# Reading an Antibody Interface, One Variant at a Time

## The starting interface

The target is a WxcM-like domain-containing protein from Acidobacteriota bacterium, and the binder is an antibody Fv made of a VH and a VL domain. The structures are computed, and every effect on binding described here comes from a structure prediction model, not from a laboratory test.

Target sequence: MSLNETRWIDIRHNDDARGTLTALEGDEFPFPVRRIFYMHGVPPGGERGAHAHRHTQQCLIAVAGAFRVDLSDGAATTTYVLDDPNRALYLPVMTWAHLRDFLPGTVALALCDTVYNPAHVVRSWDEYRRLVQETTSTR

Starting design, VH and VL: VH: EVQLVESGGGLVQPGGSLRLSCAASEITDDNDFYRWVRQAPGKGLEWVSDILEDVIIGYADSVKGRFSISRDNSKNTMYLQMSDLRAEDTAVYYCARWVDTDDEVSWVWGQGTTVTVSS VL: DIQMTQSPASLSASVGDRVTISCQASQDVGYDFNWYQHKPGRAPKLLIFDIDILATGVPSRFSGSGSGTHFTLTISSLQPEDIATYYCLQEESPPHTFGGGTKVEIK

Modelled complex:
């Protein structure tokens, strides 16, 4: 697992006088989408995440407004600003993610390749660091 | 240390109803993922139902349409409403809660409550 | 529904023996595969989740392995307190299903 696999994905869209239509169809992402959820109405100073998913790939999109996401692989942390509804940020499995600095009116959309299972979530930073170190050392 | 206590078991006639409760205490995580598992006399373990927050994950085929899982957020209590009970529902019923803290990652279980369906 | 077939149904071994229990799923269950220990008169106990992750408090003599449709539980050195029935469980697709169990006894 490495932050080198995180990347931006440009989403197909059409601009004209009526505005922009952005569409996701078929196999346009690197994974089949099995779950969609979105966050809205996040109060000022509110934060989301602070966990990793052992088996879920995700894409994050700011469909309205903007927010920041801190991604970590246990060793390094990189901050991304999501403010473009035509771009997704790809998160590979076992990426620690923390979402913050939501602007008012922000809608943050997540696309996932698995349904939600809490047993697949690593919520403790200490446990995350242990699992990442174990994977690097033994596999 | 999370603790779970089941209650509501007992003797009931076929066609009757019971409501089992699973009260959780000493919760230190934000997980709200609960499970019912049962074991009939002389049989193996059978998953009955899971609930994740307010979303029902599913039911065993043997109980679908007759049992209903729910929870009360304000009381940290999960329920199993059993209706149209049959002899084959006779079992020890165990509740469980997923726990994910710095100190513990596991399903934590109650002691079990016995349901006997007999004429 | 996904069928889970365990083998053997029972076994006897001596203290210190290596014990291996198998579980076959009727279809790919991904990582949604667990092992449970159950002793009469007690609640079930999660041993291993996510194929090979030990739950808290489980001794390191227990290990899990496998992928796809075939999985194993290994006890590297059987202890007297390990007398129990062991169950696999899939959580990939509701209804979630246990295997039939493997009863482990001491010779």
């Amino acid at each position: 697992m490495s932050l080198n696999e995180t990347r931006w994905i440009d989403i197909r869209h059409n601009d004209d006088a009526r505005g922009t239509l952005t569409a996701l169809e078929g196999d346009e992402f690197p994974f089949p989408v099995r779950r969609i959820f979105y966050m809205h109405g996040v109060p000022p100073g509110g934060e989301r995440g602070a966990h990793a998913h052992r088996h879920t790939q995700q894409c994050l999109i700011a469909v309205a407004g903007a927010f920041r996401v801190d991604l970590s692989d246990g060793a390094a942390t990189t901050t991304y600003v999501l403010d473009d509804p035509n771009r997704a940020l790809y998160l590979p499995v076992m990426t620690w993610a923390h979402l913050r600095d939501f602007l008012p009116g922000t809608v943050a959309l997540a696309l996932c390749d698995t349904v939600y299972n809490p047993a697949h979530v690593v919520r403790s930073w200490d446990e995350y660091r242990r699992l990442v170190q174990e994977t690097t050392s033994t596999r | 240390e999370v603790q779970l206590v089941e209650s509501g078991g007992g003797l009931v006639q076929p066609g009757g109803s019971l409501r089992l409760s699973c009260a959780a205490s000493e919760i230190t995580d934000d997980n709200d993922f609960y499970r019912w598992v049962r074991q009939a006399p002389g049989k193996g373990l059978e998953w009955v139902s899971d609930i994740l927050e307010d979303v029902i994950i599913g039911y065993a085929d043997s109980v679908k349409g007759r049992f209903s899982i729910s929870r009360d957020n304000s009381k940290n209590t999960m329920y199993l409403q059993m209706s149209d009970l049959r002899a084959e529902d006779t079992a020890v019923y165990y509740c469980a809660r997923w726990v994910d803290t710095d100190d513990e990652v596991s399903w934590v279980w109650g002691q079990g409550t016995t349901v006997t369906v007999s004429s | 529904d996904i069928q889970m077939t365990q083998s053997p149904a029972s076994l006897s071994a001596s203290v210190g023996d290596r014990v291996t229990i198998s579980c076959q799923a009727s279809q790919d269950v991904g990582y949604d595969f667990n092992w449970y220990q159950h002793k009469p008169g007690r609640a079930p106990k999660l041993l291993i989740f996510d194929i090979d992750i030990l739950a808290t408090g489980v001794p390191s003599r227990f290990s899990g392995s496998g992928s796809g449709t075939h999985f194993t539980l290994t006890i590297s050195s059987l202890q007297p307190e390990d007398i129990a029935t062991y169950y696999c469980l899939q959580e990939e697709s509701p209804p979630h299903t246990f295997g039939g169990g493997t009863k482990v006894e001491i010779k």

Antibody residues are numbered sequentially along each chain.

The antibody sits over a target loop running from Y116 to S124, with R34, R54 and H55 beside it. From VH, F33 and L52 pack on target P118, L52 also reaches Y116, and W98 covers P118 and A119. N31 hydrogen-bonds to R123, D100 packs on R123, and D102 hydrogen-bonds to S124. From VL, Y31 packs on H55, and D32 hydrogen-bonds to N117 and H120. D50 forms a salt bridge with R54 and also contacts H55, I53 packs on R54, and E92 forms a salt bridge with R34. This design is the first template.

## Charges and hydrophobic contacts around R34, P118 and R123

Q: One variant carries D to S at position 100 in VH (CDR-H3) and E to Y at position 92 in VL (CDR-L3). D100 packs on target R123, and E92 forms a salt bridge with target R34. What happens when both acids go?

A: The variant is predicted to destabilize the complex, so the template stays. S100 only grazes V121, and Y92 finds no lasting contact. Both mutations remove a negative charge near an arginine, which probably weakens the attraction, though their shares can't be separated.

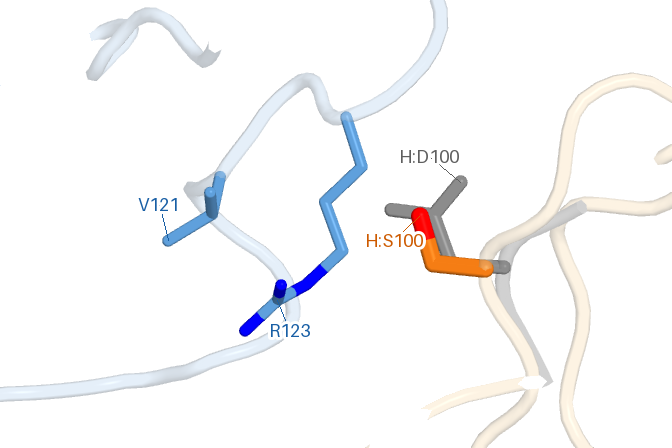
Close-up of D to S at position 100 in VH, with target V121 and R123; the old side chain is gray, the new one orange and the target's residues blue. The close-ups each come from a single predicted structure, whose polar contacts are dashed; the discussion ignores those that don't recur across predictions.

Q: Next come N to L at position 31 (CDR-H1) and W to Y at position 98 (CDR-H3) in VH, with I to Y at position 53 in VL (CDR-L2). N31 hydrogen-bonds to R123, W98 packs on P118 and A119, and I53 packs on R54. Can these replacements hold the same ground?

A: Predicted binding is greatly reduced, and the template is kept. The model no longer settles on a trustworthy placement for the antibody, so there are no new contacts to interpret. Leucine can't replace the polar bond of N31, which may contribute, but the three mutations can't be told apart.

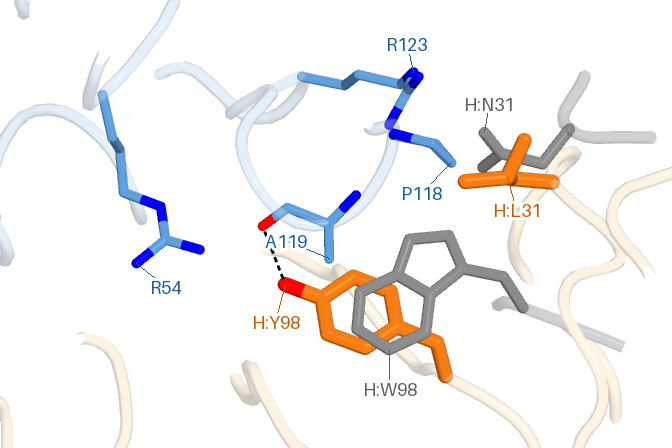
Close-up of W to Y at position 98 and N to L at position 31 in VH, with target R54, P118, A119 and R123.

## CDR-L1 and the third CDR loops

Q: Two neighbors in CDR-L1 of VL change together: Y to N at position 31 and D to N at position 32. Y31 packs on H55, while D32 hydrogen-bonds to N117 and H120. Does an asparagine pair suit this patch?

A: The pair is predicted to stabilize the complex, and both mutations enter the template. N31 still packs on H55, and its backbone now hydrogen-bonds to H120. N32 keeps its bond to N117 but not the one to H120. Nearby in VL, F49 now packs on A119, D50 on H120, and E91 hydrogen-bonds to N117. A compact, polar residue at 31 may suit these polar neighbors better than a bulky ring, but the credit belongs to the pair.

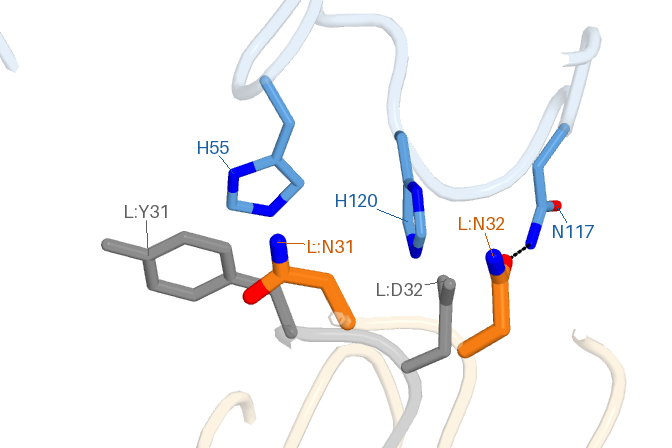
Close-up of D to N at position 32 and Y to N at position 31 in VL, with target H55, N117 and H120.

Q: Now V to K at position 105 in VH (CDR-H3) joins E to D at position 91 in VL (CDR-L3). V105 has no steady target contact, and E91 hydrogen-bonds to N117. What can a lysine and a shorter acid add?

A: This variant is favored by the calculation, and both mutations are carried forward. K105 forms a salt bridge with E127, on a target helix, and D91 keeps the bond to N117. VH D100 now lies close to E127, a like charge and a possible cost. The attraction between K105 and E127 is a plausible help, but nothing here isolates it from the change at 91.

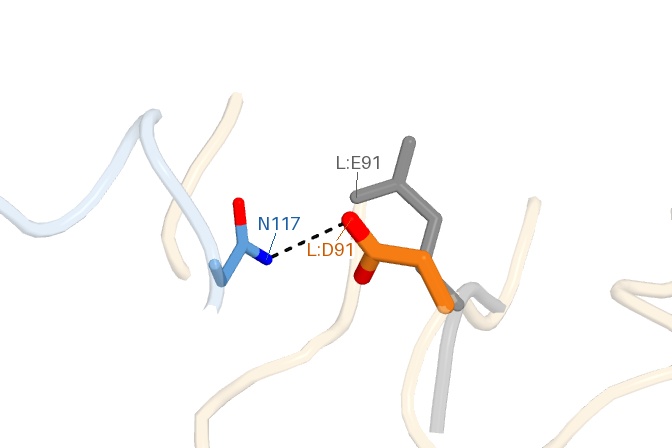
Close-up of E to D at position 91 in VL, with target N117.

Q: In the new template, VH D100 sits near the like-charged E127, and VL N31 contacts H55 through packing and a hydrogen bond, with a backbone bond to H120. The variant has D to S at position 100 in VH and N to Y at position 31 in VL. Does easing the repulsion pay?

A: Predicted binding is reduced, so neither mutation is kept. S100 merely brushes V121. Y31 retains the packing and the backbone bond but loses the hydrogen bond to H55. That lost polar contact may explain part of the drop, and removing the acid at 100 brings no visible gain.

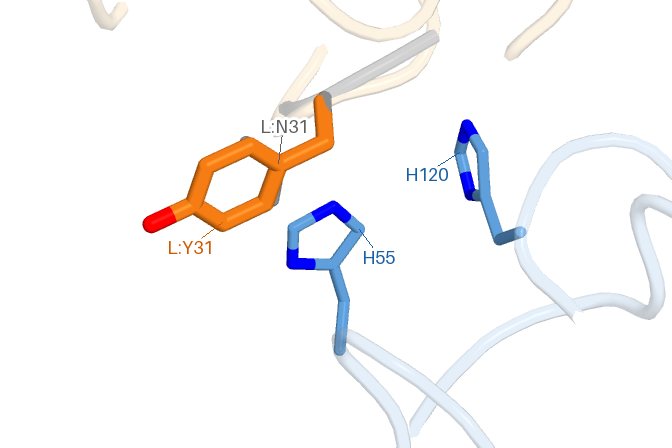
Close-up of N to Y at position 31 in VL, with target H55 and H120.

## CDR-H1 and its neighbors

Q: Three mutations arrive together: F to D at position 33 (CDR-H1) and D to T at position 102 (CDR-H3) in VH, and P to L at position 94 in VL (CDR-L3). F33 packs on P118, D102 hydrogen-bonds to S124, and P94 touches nothing steadily. Is a hydrophobic ring worth trading for an acid here?

A: The calculation favors the trio, and all three join the template. D33 hydrogen-bonds to Y116 and packs on Y116 and P118, while T102 and L94 have no steady contact. Elsewhere in VH, E53 gains a salt bridge with R35 and packs on Y116, as does I56. The polar D33 probably suits the hydroxyl-bearing Y116, though the three mutations were never separated.

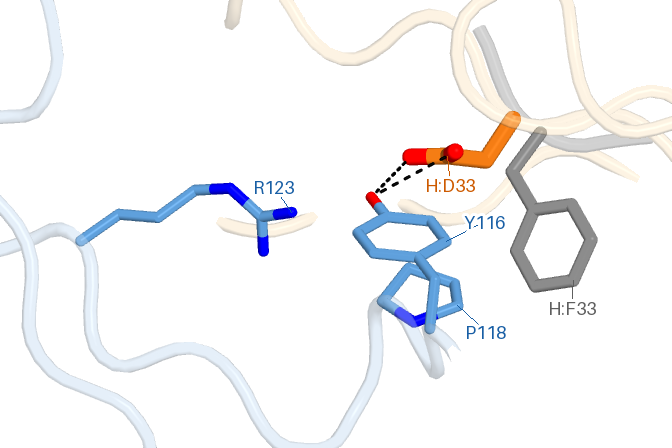
Close-up of F to D at position 33 in VH, with target Y116, P118 and R123.

Q: The next pair lies entirely in VH: N to T at position 31 (CDR-H1) and K to S at position 105 (CDR-H3). N31 hydrogen-bonds to R123, and K105 holds the salt bridge with E127. How much do these two contacts matter?

A: Predicted binding is unchanged, and the template stays as it was. T31 packs on R123 without the hydrogen bond, and S105 reaches nothing. D100 also no longer crowds E127, so a lost attraction and a relieved repulsion may roughly cancel.

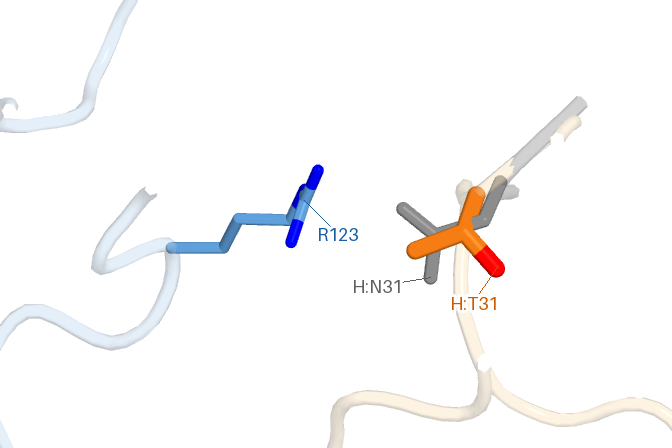
Close-up of N to T at position 31 in VH, with target R123.

Q: D to S at position 33 in VH is paired with D to I at position 50 in VL (CDR-L2). D33 bonds to Y116 and packs on Y116 and P118; D50 hydrogen-bonds to H55 and packs on H55 and H120. What if both acids become neutral?

A: This is predicted to diminish binding, and the template holds. S33 packs only on P118, while I50 keeps its packing but not its hydrogen bond. VL N32 gains a bond to H120, yet VH N31 loses R123, the VL N31 backbone loses H120, and K105 ends up near the like-charged R54. The lost polar contacts probably weigh most.

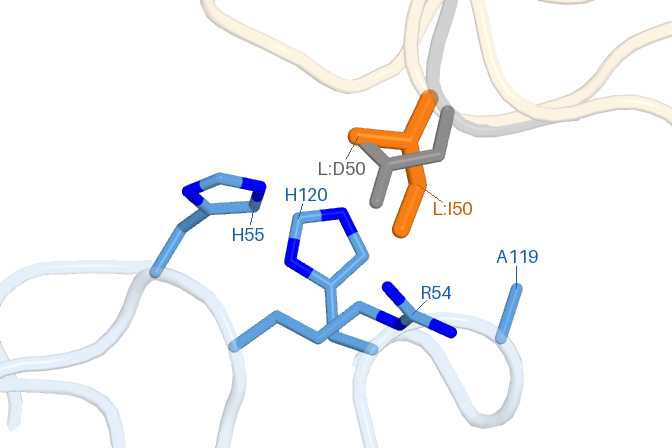
Close-up of D to I at position 50 in VL, with target R54, H55, A119 and H120.

## CDR-H2 and the core of the site

Q: E to S at position 53 in VH (CDR-H2) comes with F to I at position 49 in VL, a framework residue beside CDR-L2. E53 pairs with R35 and packs on Y116, and F49 packs on A119. Can smaller side chains cope?

A: The variant is strongly disfavored by the calculation and is dropped. S53 still packs on Y116 but has no charge to offer R35, and I49 only skims A119. D33 stops packing on Y116, as do VL D50 on H120 and I53 on R54. K105 does gain a hydrogen bond to the backbone of V121. Losing the charge pair is a likely factor, but position 49 changed too.

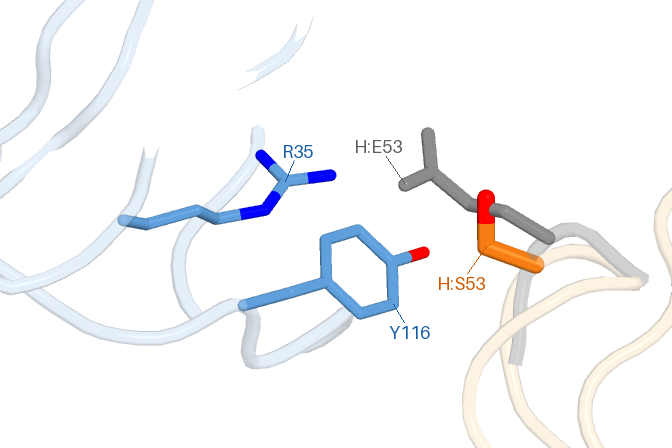
Close-up of E to S at position 53 in VH, with target R35 and Y116.

Q: Y to V at position 34 (CDR-H1) and K to N at position 105 (CDR-H3) both fall in VH. Y34 has no steady target contact, and K105 holds E127. Which way does the balance tip?

A: Predicted binding is reduced; the template is retained. V34 touches nothing, and N105 barely meets E127. N31 loses its bond to R123, I56 its packing on Y116, and D100 its closeness to E127. Asparagine lacks lysine's charge, but serine at 105 came without a penalty in an earlier pair, so the contacts leave the cause open.

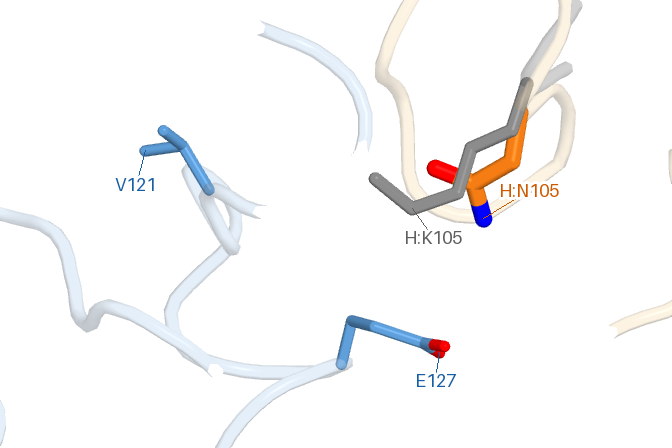
Close-up of K to N at position 105 in VH, with target V121 and E127.

Q: D to G at position 33 and L to V at position 52 in VH affect neighboring contacts. D33 bonds to Y116 and packs on Y116 and P118, and L52 packs on Y116. What remains with less side chain?

A: The pair is predicted to destabilize the complex and goes no further. G33 makes no steady contact, while V52 still packs on Y116. The E53 salt bridge with R35, the I56 packing on Y116 and the VL I53 packing on R54 all vanish, and K105 sits near like-charged R54. Glycine has no side chain to replace D33's contacts, a probable part of the loss.

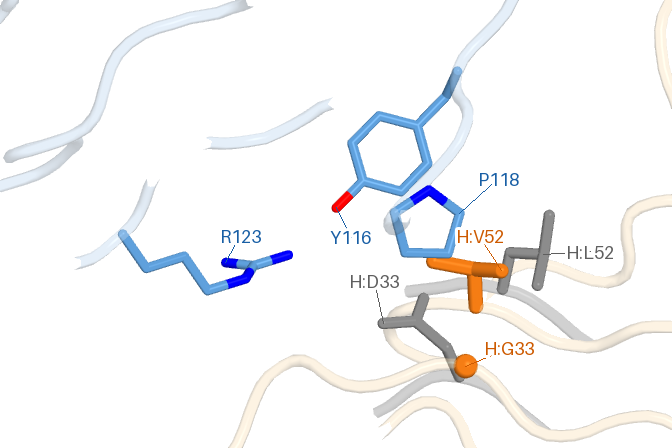
Close-up of D to G at position 33 and L to V at position 52 in VH, with target Y116, P118 and R123.

## The VL surface around H55 and A119

Q: Three VL mutations combine: N to Y at position 31, F to K at position 49 and D to G at position 50. N31 and D50 both hydrogen-bond to H55 and pack on it; N31 also has its backbone bond to H120, D50 packs on H120, and F49 packs on A119. How does the patch respond?

A: Predicted binding drops, leaving the template in place. Y31 keeps its packing and backbone bond but not the side-chain bond to H55. K49 still packs on A119, and G50 scarcely meets H120. N32 gains a bond to H120, while VH W98 loses its bond to the P118 backbone. Fewer polar contacts with H55 may be the main problem.

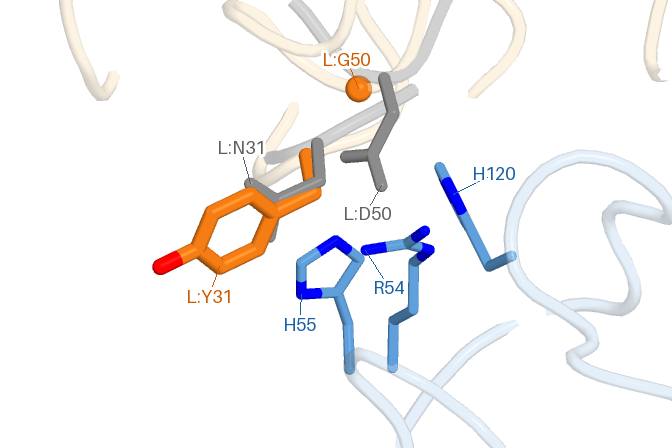
Close-up of N to Y at position 31 and D to G at position 50 in VL, with target R54, H55 and H120.

Q: Closer substitutes come next: K to Q at position 105 in VH, with N to D at position 31 and F to Y at position 49 in VL. K105 pairs with E127, N31 contacts H55 and H120, and F49 packs on A119. Is similarity enough?

A: The calculation disfavors this variant, and the template stands. D31 keeps every contact of N31, and Y49 still packs on A119. Q105 only touches the edge of E127, and D100 moves out of that residue's range. The contacts don't fully explain the result.

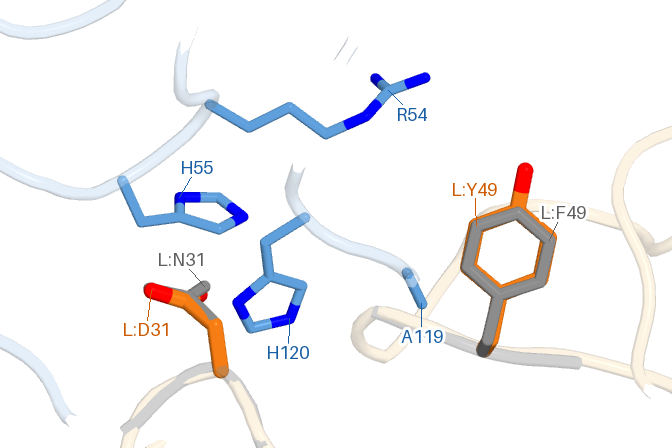
Close-up of N to D at position 31 and F to Y at position 49 in VL, with target R54, H55, A119 and H120.

Q: L to I at position 52 in VH is combined with N to A at position 31 in VL. L52 packs on Y116; N31 has its two contacts with H55 and its backbone bond to H120. Does trimming the asparagine matter?

A: The change is predicted to diminish binding, so the template is not replaced. A31 keeps the packing and the backbone bond but, lacking a polar group, loses the hydrogen bond to H55. I52 packs on Y116 and P118, and E53 gains a bond to Y116, while D33 loses its contacts there. Both losses of polar contact fit the decline.

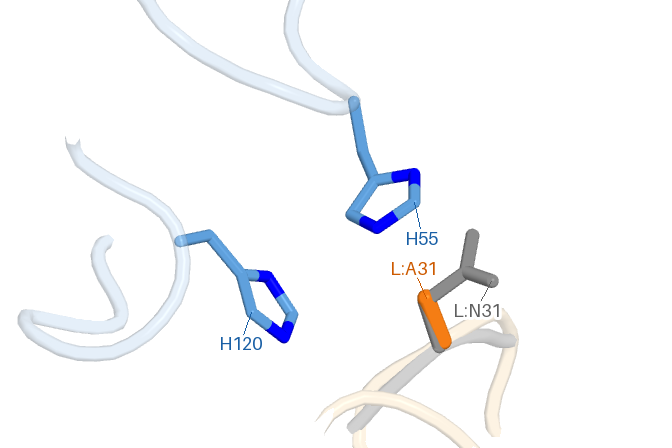
Close-up of N to A at position 31 in VL, with target H55 and H120.

## The overall best

The best design is the template formed by F33D, V105K and D102T in VH with Y31N, D32N, E91D and P94L in VL. It is predicted to bind far better than the starting design, with a confidently modelled interface.

Best design, VH and VL: VH: EVQLVESGGGLVQPGGSLRLSCAASEITDDNDDYRWVRQAPGKGLEWVSDILEDVIIGYADSVKGRFSISRDNSKNTMYLQMSDLRAEDTAVYYCARWVDTTDEKSWVWGQGTTVTVSS VL: DIQMTQSPASLSASVGDRVTISCQASQDVGNNFNWYQHKPGRAPKLLIFDIDILATGVPSRFSGSGSGTHFTLTISSLQPEDIATYYCLQDESLPHTFGGGTKVEIK

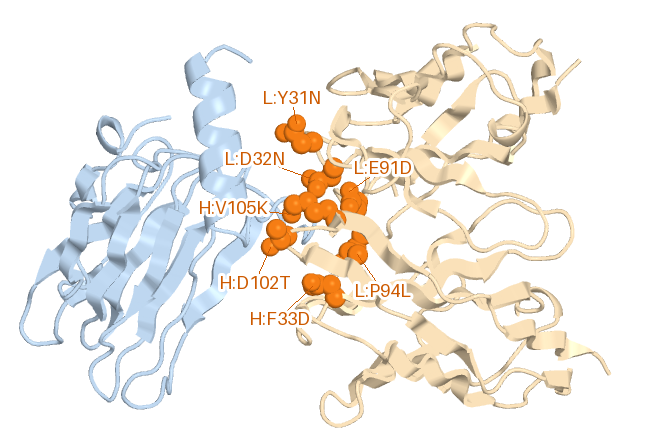
The whole complex, with the target pale blue, the binder pale orange, and the side chains that differ from the start shown as orange spheres.

## What this target wants from a binder

The predictions favor polar and acidic side chains around a hydrophobic center. Every variant combined mutations, so these lessons are tendencies, not proofs.

In VH, position 33 favors aspartate, which reaches Y116; serine and glycine both came with losses. Position 53 favors glutamate facing R35, and its replacement by serine accompanied a large drop. Leucine at 52 was kept over valine and isoleucine, although both still pack on Y116. Tryptophan at 98 covers P118 and A119, and tyrosine there appeared only in a variant that lost its confident placement. Aspartate at 100 is worth keeping near R123, despite its closeness to E127. Lysine at 105 can pair with E127, but the evidence is mixed: serine was tolerated in one pair, while asparagine and glutamine appeared in weaker variants.

In VL, position 31 favors asparagine, whose side chain bonds to H55; tyrosine, alanine and aspartate all came with reduced predicted binding. Aspartate at 50 also serves H55, and isoleucine and glycine lose that bond. Phenylalanine at 49 was kept over isoleucine, lysine and tyrosine, though packing on A119 alone doesn't explain why. Glutamate at 92 suits R34.

What to avoid is removing acids that face arginines, or giving up polar contacts to Y116 and H55 for packing alone.